# Antibody Fv substitutions against a DUF1922 domain-containing protein

The target was a DUF1922 domain-containing protein from Thermoprotei, possibly a single domain of the full protein. Its site comprised a helical stretch of charged and nonpolar residues beside a patch of strands and loops.

Target sequence: MVSYKIVRCPFCRGILAVKVGQKTKTCTYCGKRIKVSSLKALALAKDSKEAGLMVRFLKAKEAGLAHELYRSEKLKDRAQRI

Starting Fv: VH: QVQLVQSGAEVKKPGASVKVSCKASGYTFTDPDAHWVRQAPGQGLEWMGRILEILNIIKYAPRLQDRVTMTRDTSTSTVYMELSSLRSEDTAVYYCARSRNPISQYWGQGTTVTVSS VL: DVVMTQSPLSLPVTLGQPASISCKSSQSLVNSFGDNLLNWFQQRPGQSPRRLIYWATFRSSGVPDRFSGSGSGTDFTLKISRVEAEDVGVYYCMQTHEGLGTFGQGTRLEIK

Predicted structure:
């Protein structure tokens, strides 16, 4: 079940988590009211905790550090399997 | 109001080390993207390195990577820059710049480091 | 290594007139989202730098709308529509495309 989508503010490009079904949100970065229902999802998340992790992941990807994120996620997965 | 306060001016001899601090106050953010930038007298800005909080990733300018160490203390919202084996050419004002989102970036007041014999 | 080249390096401008500063990079600054990781900074005499523009075209908080950024890929421009006395200072472009930063040489803007 998906409760959140991750979107990009069309005015300031900040990455936001919004609830699925939400129509509008005031951007916490620039203060403009955005129509979030029509925005493309960058990612989906099942709850607020996962949404927070996805926001952090996408911010690191913006900095060109996706390789470092991928290594970290692999280590986390392996620790759980051991 | 967000404020970045850096540690005070330093006078050092060649070969010593200096550690500059940059403390954030007026907000409770835990995941800063922090940069260190320096400026020698009469010269332009030089990027020294950054801390990207998400994975505790630290990147250094290649010219400085053997002498610079950047660290943080999340409990005090403070980031640090340490430069070792100081030379006269390291005489500069050292700035920190921090942000948590695209639209806002804050700068410290600068820390003057003078290296002289 | 990414090389950032600004022009002009010295820019005398008549008060109230427009100003334009060019920044060129040796490599494309586009990330995997299509954003250009190019920022513009202003440093007034005796002050800390402040960021004016992030990601080529977006104004930072509190920056007047007479400042605008444009360009993509390798070629970028900062424009000031009407120069005011408070705009005297040095302007820098800076890239962060692969997590590392590089400043341009700076452009000194002066009122003539």
């Amino acid at each position: 079940m998906v409760s959140y989508k991750i979107v990009r503010c069309p005015f300031c490009r900040g990455i936001l988590a919004v609830k699925v079904g939400q129509k509008t949100k005031t951007c916490t970065y620039c203060g403009k009211r955005i129509k979030v229902s029509s925005l493309k999802a960058l990612a989906l998340a099942k709850d607020s905790k996962e949404a927070g992790l996805m926001v952090r992941f996408l911010k690191a990807k913006e900095a060109g550090l996706a390789h470092e994120l991928y290594r970290s996620e692999k280590l986390k997965d392996r620790a759980q399997r051991i | 109001q967000v404020q970045l306060v850096q540690s005070g001016a330093e006078v050092k001899k060649p070969g010593a080390s200096v550690k500059v601090s940059c403390k954030a106050s007026g907000y409770t953010f835990t995941d800063p993207d922090a940069h260190w930038v320096r400026q020698a007298p009469g010269q332009g800005l030089e990027w020294m390195g950054r801390i990207l909080e998400i994975l505790n990733i630290i990147k250094y300018a290649p010219r400085l990577q053997d002498r610079v160490t950047m660290t943080r203390d999340t409990s005090t919202s403070t980031v640090y820059m340490e430069l070792s084996s100081l030379r006269s050419e390291d005489t500069a004002v050292y700035y920190c710049a921090r942000s948590r989102n695209p639209i806002s970036q804050y700068w410290g007041q600068g820390t003057t480091v003078t290296v002289s014999s | 290594d990414v090389v950032m080249t600004q022009s002009p390096l010295s820019l005398p401008v008549t008060l109230g007139q427009p100003a334009s500063i060019s920044c060129k990079s040796s490599q494309s600054l586009v990330n995997s989202f299509g954003d250009n990781l190019l920022n513009w900074f202003q440093q007034r005499p005796g002050q800390s730098p402040r960021r004016l523009i992030y990601w080529a075209t977006f104004r930072s908080s509190g920056v007047p709308d007479r400042f605008s950024g444009s360009g993509s890929g390798t070629d970028f421009t900062l424009k000031i529509s009407r120069v005011e006395a408070e705009d005297v200072g040095v302007y820098y472009c800076m890239q962060t495309h692969e997590g590392l930063g590089t400043f341009g040489q700076g452009t000194r803007l002066e009122i003539k």

Every structure here was predicted, and every binding verdict was computed from those structures rather than measured. Binder residues carry H: or L: for the heavy or light chain, target residues have no prefix, and numbering is sequential along each chain. Each mutant was built on and compared with the template, meaning the best design so far.

In the starting model, CDR-H2, CDR-L1 and CDR-L3 lay along the largely helical stretch from R56 to E68. CDR-H3 faced C12, R13, G14 and Y29, while CDR-L2 reached both R13 and E62.

## The contacts around R13 and E62

Mutant 1, L:N31D with L:F58D, was flagged as probably looser than the template in the prediction. L:N31 had hydrogen-bonded to the E62 backbone, and L:F58 had rested against R13. The mutant could not be placed reliably, so repulsion between the added acid at L:31 and E62 was only a possibility.

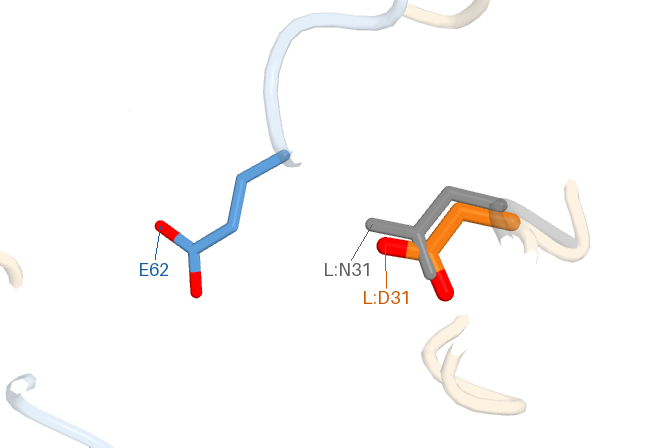
L:N31D near E62, with the mutant laid onto the template's pose, the old side chain in gray, the new one in orange and the target in blue. The close-ups each come from a single predicted structure, whose polar contacts are dashed; the text goes by what most predictions agree on, which may be fewer bonds.

With H:I54R, H:P102S, L:D35W and L:F58M, the in silico affinity of mutant 2 declined steeply relative to the template. The old residues had supplied a salt bridge from L:D35 to R13 and packing against R56, K59, R13 and G14. No trustworthy pose emerged to show which change mattered.

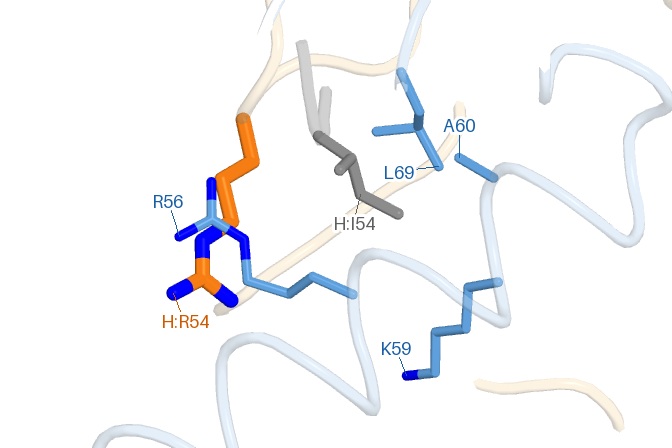
H:I54R laid onto the template's pose, with R56, K59, A60 and L69.

Of the template and mutant 3, L:F58N, neither was the better predicted binder. Asparagine gave up the ring's contact with R13, and H:I57 lost touch with L65. Phenylalanine at L:58 therefore seemed to contribute little.

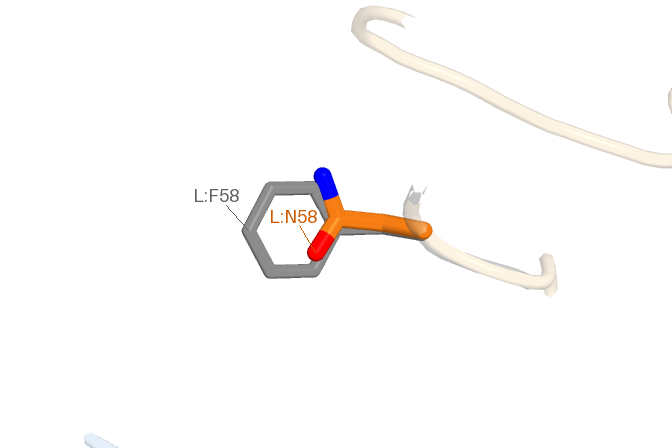
L:F58N, with the template laid onto the new pose and no target residue near enough to draw.

## CDR-H3 and the C12 loop

With H:N101S in place, mutant 4 was expected to bind about as well as the template. Asparagine had leaned on Y29, whereas serine only grazed G14, suggesting that this Y29 contact was dispensable.

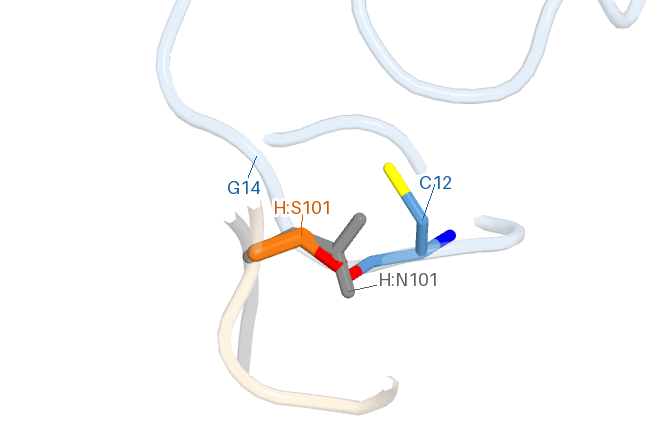
H:N101S beside C12 and G14, in the mutant's pose.

Mutant 5 carried H:I103M; predicted binding was preserved. Methionine kept the packing against C12 and added a main-chain hydrogen bond with it. That bond alone was apparently not enough to improve the design.

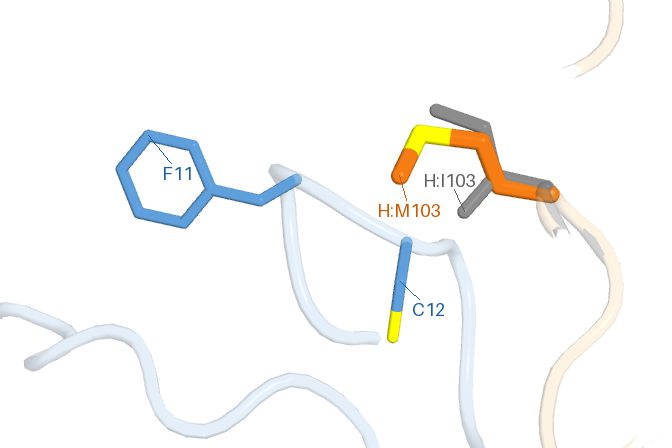
H:I103M beside F11 and C12, in the mutant's pose.

Mutant 6, combining H:I54V, H:P102H, L:Y54G and L:F58G, was flagged as probably indistinguishable from the template in computed binding. H:V54 still lay against R56 and K59, without the backbone hydrogen bond to R56. H:H102 kept R13 and traded G14 for packing and a hydrogen bond at C12. Neither glycine held a lasting contact, so either the removed rings mattered little or the histidine compensated.

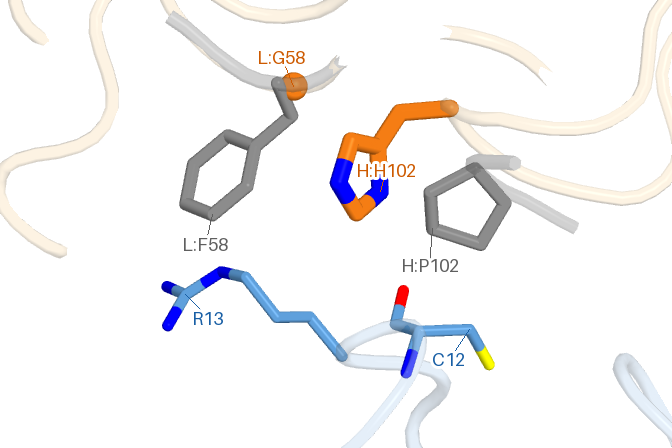
H:P102H and L:F58G with C12 and R13, in the mutant's pose.

With H:I103S and L:F58Y, the in silico affinity of mutant 7 improved greatly, and it became the template. Serine stayed against C12 and formed a main-chain hydrogen bond with it, while tyrosine kept the ring against R13. Elsewhere, H:L55 gained contact with K59, and L:W55 with R8. Methionine had made the same C12 bond without benefit, so the smaller side chain or the tyrosine may have seated the Fv better. Neither substitution was tested alone.

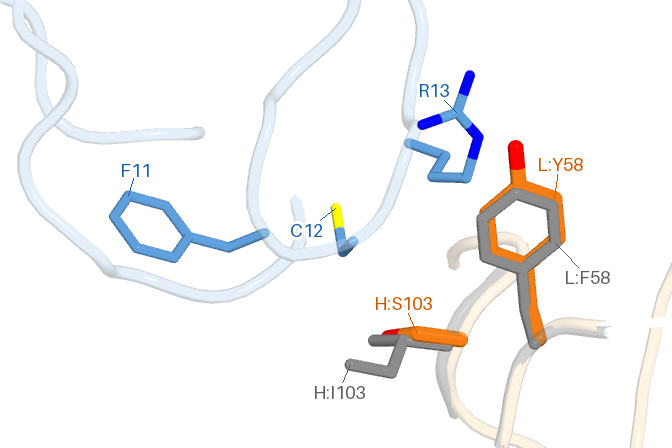
H:I103S and L:F58Y with F11, C12 and R13, in the mutant's pose.

## The helix and the backbone at E62 and A63

Of the template and mutant 8, carrying H:L55I, H:I57H, L:D35Y and L:Y54N, the template was by far the better predicted binder. H:I55 lacked leucine's K59 contact and backbone hydrogen bond to R56, while H:H57 still met L65 and E68. L:Y35 settled against R8 as L:W55 left it, and L:N54 replaced packing on R13 with a hydrogen bond. L:G99 lost its bond to A63. New CDR-H3 bonds to C12 and R13 apparently did not offset these changes.

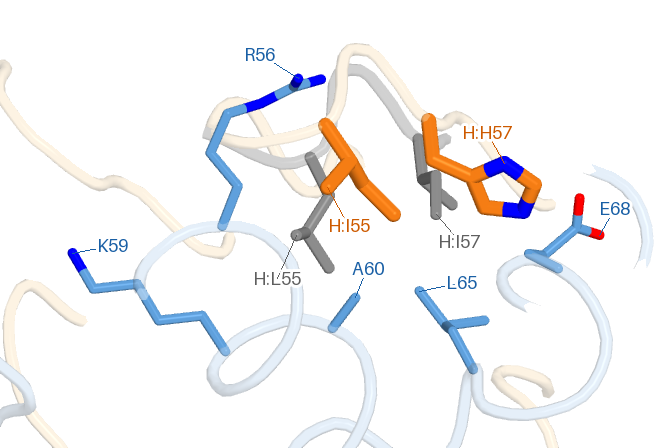
H:L55I and H:I57H with R56, K59, A60, L65 and E68.

With H:R100K, H:P102V, L:N31V and L:F33V in place, mutant 9 was expected to bind far worse. H:K100 remained marginal at Y29, and H:V102 kept R13 but not G14. The light-chain valines gave up the hydrogen bond to E62 and the ring's contacts with L58, K61 and E62. H:S103 also lost its C12 bond, while L:G99 switched from A63 to G64 and H:R50 bonded to A63. The changes were too widespread to blame on one substitution.

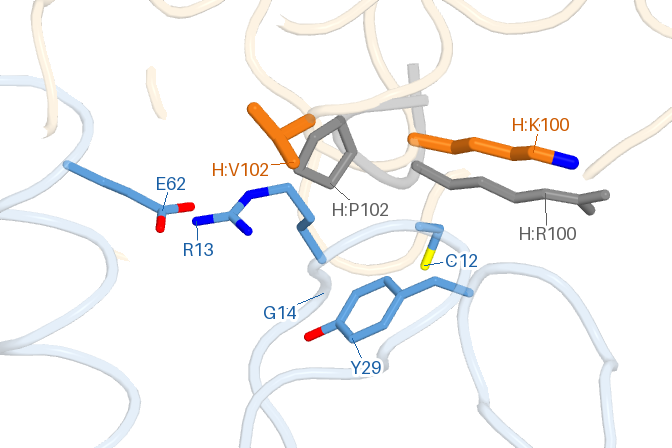
H:P102V and H:R100K with C12, R13, G14, Y29 and E62.

Mutant 10 carried L:L37K; predicted binding was enhanced, and it became the template. Leucine had only brushed E62 and A63, whereas lysine hydrogen-bonded to the E62 backbone. Carbonyls near the end of a helix often lack partners, which could explain why a long, positively charged donor suited this spot. L:D35 also gained a salt bridge with R8, and L:S32 left K61.

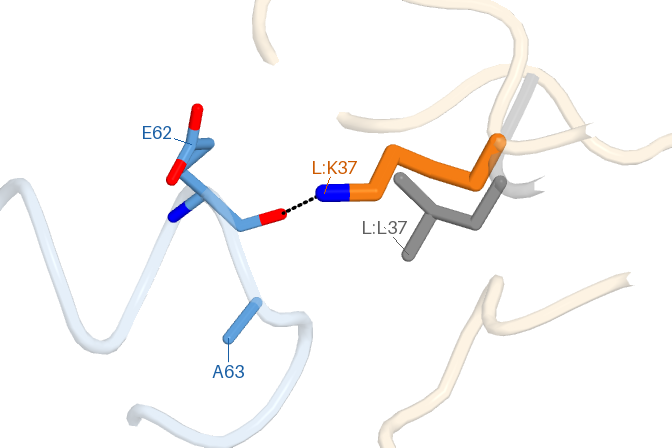
L:L37K beside E62 and A63.

## The light-chain aromatics

Mutant 11, with H:P102S, L:Y54W, L:W55R and L:E98Q, was flagged as probably much looser than the template in the prediction. H:P102 and L:Y54 had both engaged R13, L:W55 had spanned R8, R13 and E62, and L:E98 had been peripheral. An arginine beside R8 and R13 could be repelled, but the modelled placement was too uncertain to confirm this.

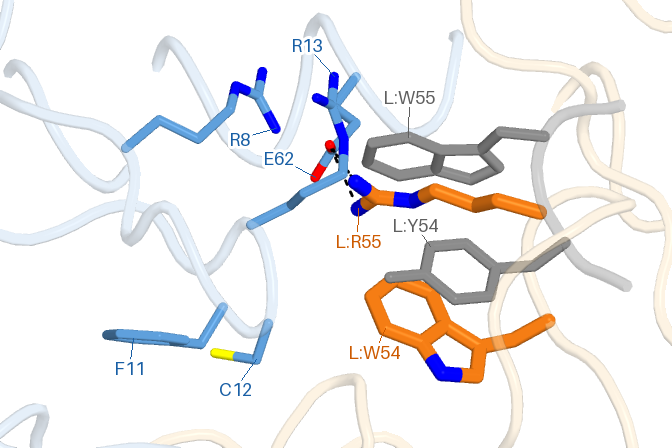
L:W55R and L:Y54W with R8, F11, C12, R13 and E62.

With H:L52Q, L:F33W, L:Y54P and L:E98V, the in silico affinity of mutant 12 declined sharply. H:L52 and L:E98 had only skimmed the target, while L:F33 had covered L58, K61 and E62. Proline could not reproduce the side-chain interactions of L:Y54 with R13 and might have strained the framework. Without a dependable pose, the cause stayed open.

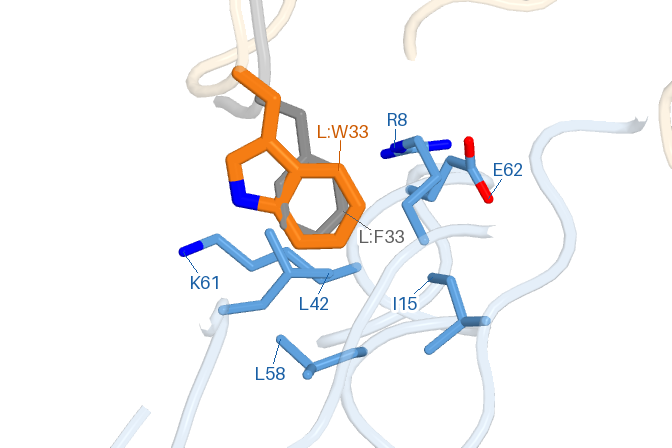
L:F33W with R8, I15, L42, L58, K61 and E62.

## CDR-H2 and the surrounding loops

Between the template and mutant 13, H:I54T, the prediction favored neither. Threonine lost the K59 contact and the backbone hydrogen bond to R56. In possible compensation, H:D31 reached K59, H:I57 reached L69 and H:R100 bonded to the Y29 backbone. H:54 did not appear to need a hydrophobic side chain.

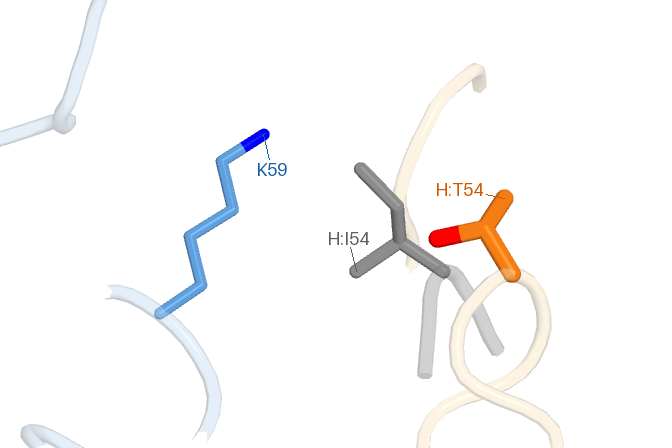
H:I54T beside K59.

With H:L55K and L:F33Y in place, mutant 14 was expected to bind worse. Leucine had nestled against R56 and A60, but lysine scarcely reached R56, and H:I54 left K59. L:Y33 kept K61 and E62 and bonded to the L58 backbone, while L:K37 gained a salt bridge with E62. A positive charge beside R56 and K59 was a plausible cause, though it was not isolated.

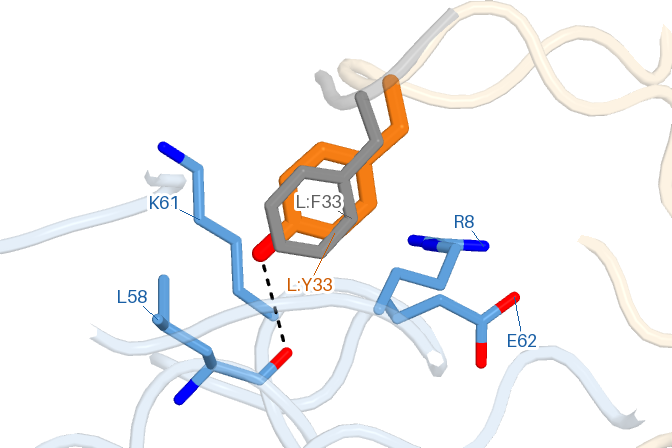
L:F33Y with R8, L58, K61 and E62.

Mutant 15 carried H:L55F, L:D35E, L:Y58T and L:E98D; predicted binding was diminished. H:F55 retained leucine's partners, and L:D98 stayed peripheral. L:E35 kept the R8 salt bridge but pressed against the like-charged E62, and L:T58 fell out of contact with R13. Hydrogen bonds to the backbones of Y29, E62 and A63 also disappeared, so several small losses may have added up.

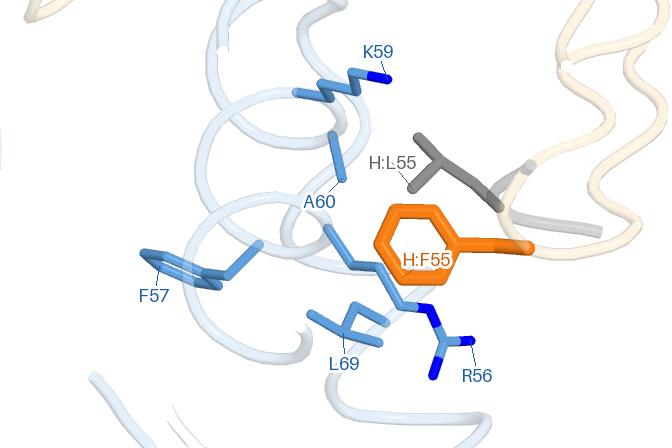
H:L55F with R56, F57, K59, A60 and L69.

Mutant 16, H:I57H with L:G99M, was flagged as probably looser in computed binding. Histidine kept L65 but lost E68, while methionine preserved the main-chain bond to A63 and added contact with L65. H:K59 came away from L65, and H:L55 from R56, suggesting that CDR-H2 fitted the helical face less closely.

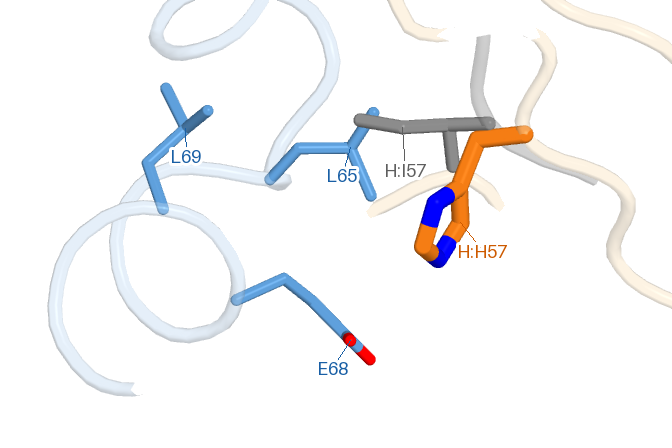
H:I57H with L65, E68 and L69.

With H:P32A, H:I54D, H:S103A and L:N31F, the in silico affinity of mutant 17 improved, and it became the template. H:A103 kept both the packing and the main-chain bond at C12, so neither needed serine's hydroxyl. H:D54 exchanged the K59 contact and the R56 hydrogen bond for packing against R56, where its charge may have helped, although no salt bridge appeared.

H:A32, like proline, made no lasting contact, and L:F31 gave up the bond to E62. Elsewhere, H:R50 bonded to the A63 backbone and H:L52 closed onto A60 and L65, while H:L55 left A60, L:F33 left L58 and H:N101 lost its bond to Y29. No single substitution could be credited.

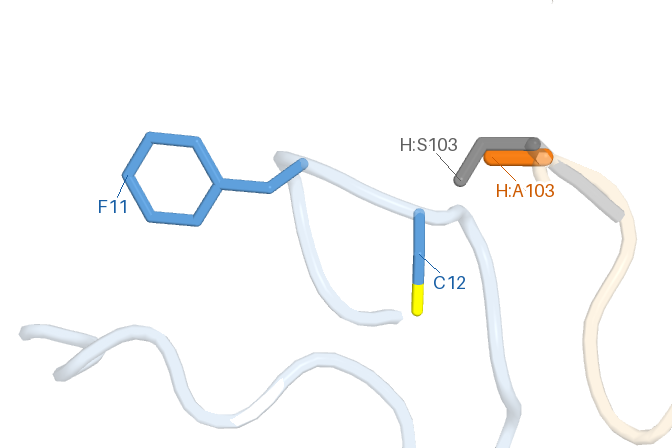
H:S103A beside F11 and C12.

## The whole interface

Mutant 17 was the best design overall, with a confidently modelled interface and far better predicted binding than the start. It carried H:P32A, H:I54D, H:I103A, L:N31F, L:L37K and L:F58Y.

Final Fv: VH: QVQLVQSGAEVKKPGASVKVSCKASGYTFTDADAHWVRQAPGQGLEWMGRILEDLNIIKYAPRLQDRVTMTRDTSTSTVYMELSSLRSEDTAVYYCARSRNPASQYWGQGTTVTVSS VL: DVVMTQSPLSLPVTLGQPASISCKSSQSLVFSFGDNKLNWFQQRPGQSPRRLIYWATYRSSGVPDRFSGSGSGTDFTLKISRVEAEDVGVYYCMQTHEGLGTFGQGTRLEIK

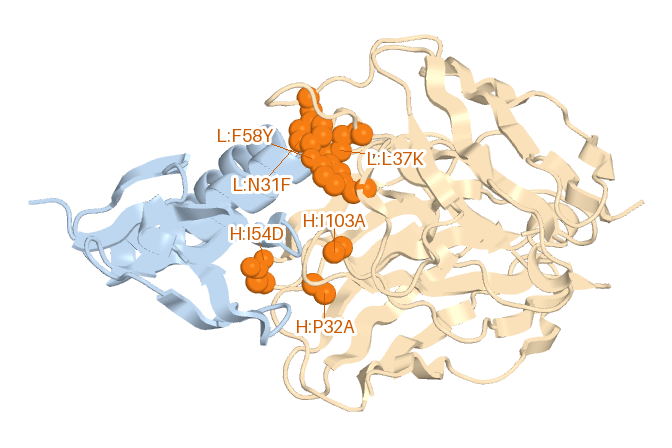
The final complex, with the target in pale blue, the binder in pale orange and side chains that differ from the start as orange spheres.

Along the helical face, the predictions favored aliphatic side chains at H:52, H:55 and H:57, covering R56, A60, L65 and L69, with H:K59 paired to E68. H:54 was more permissive, accepting valine, threonine or aspartate. The backbone at E62 and A63 suited long hydrogen-bond donors, namely L:K37 and H:R50, and L:L37K was the only gain traced to a single substitution.

At the neighboring patch, the predictions favored a small H:103 residue bonded through its main chain to C12, with proline at H:102 and aromatic rings at L:54, L:55 and L:58 around R13. The rings at L:54 and L:58 had been dispensable in the starting background, so their value may depend on context.

The features to avoid were inferred from combined substitutions and were therefore less certain. The predictions went against designs that put positive charge beside R56 or between R8 and R13, pushed acidic side chains toward E62, or replaced H:L55, H:I57 or L:F33.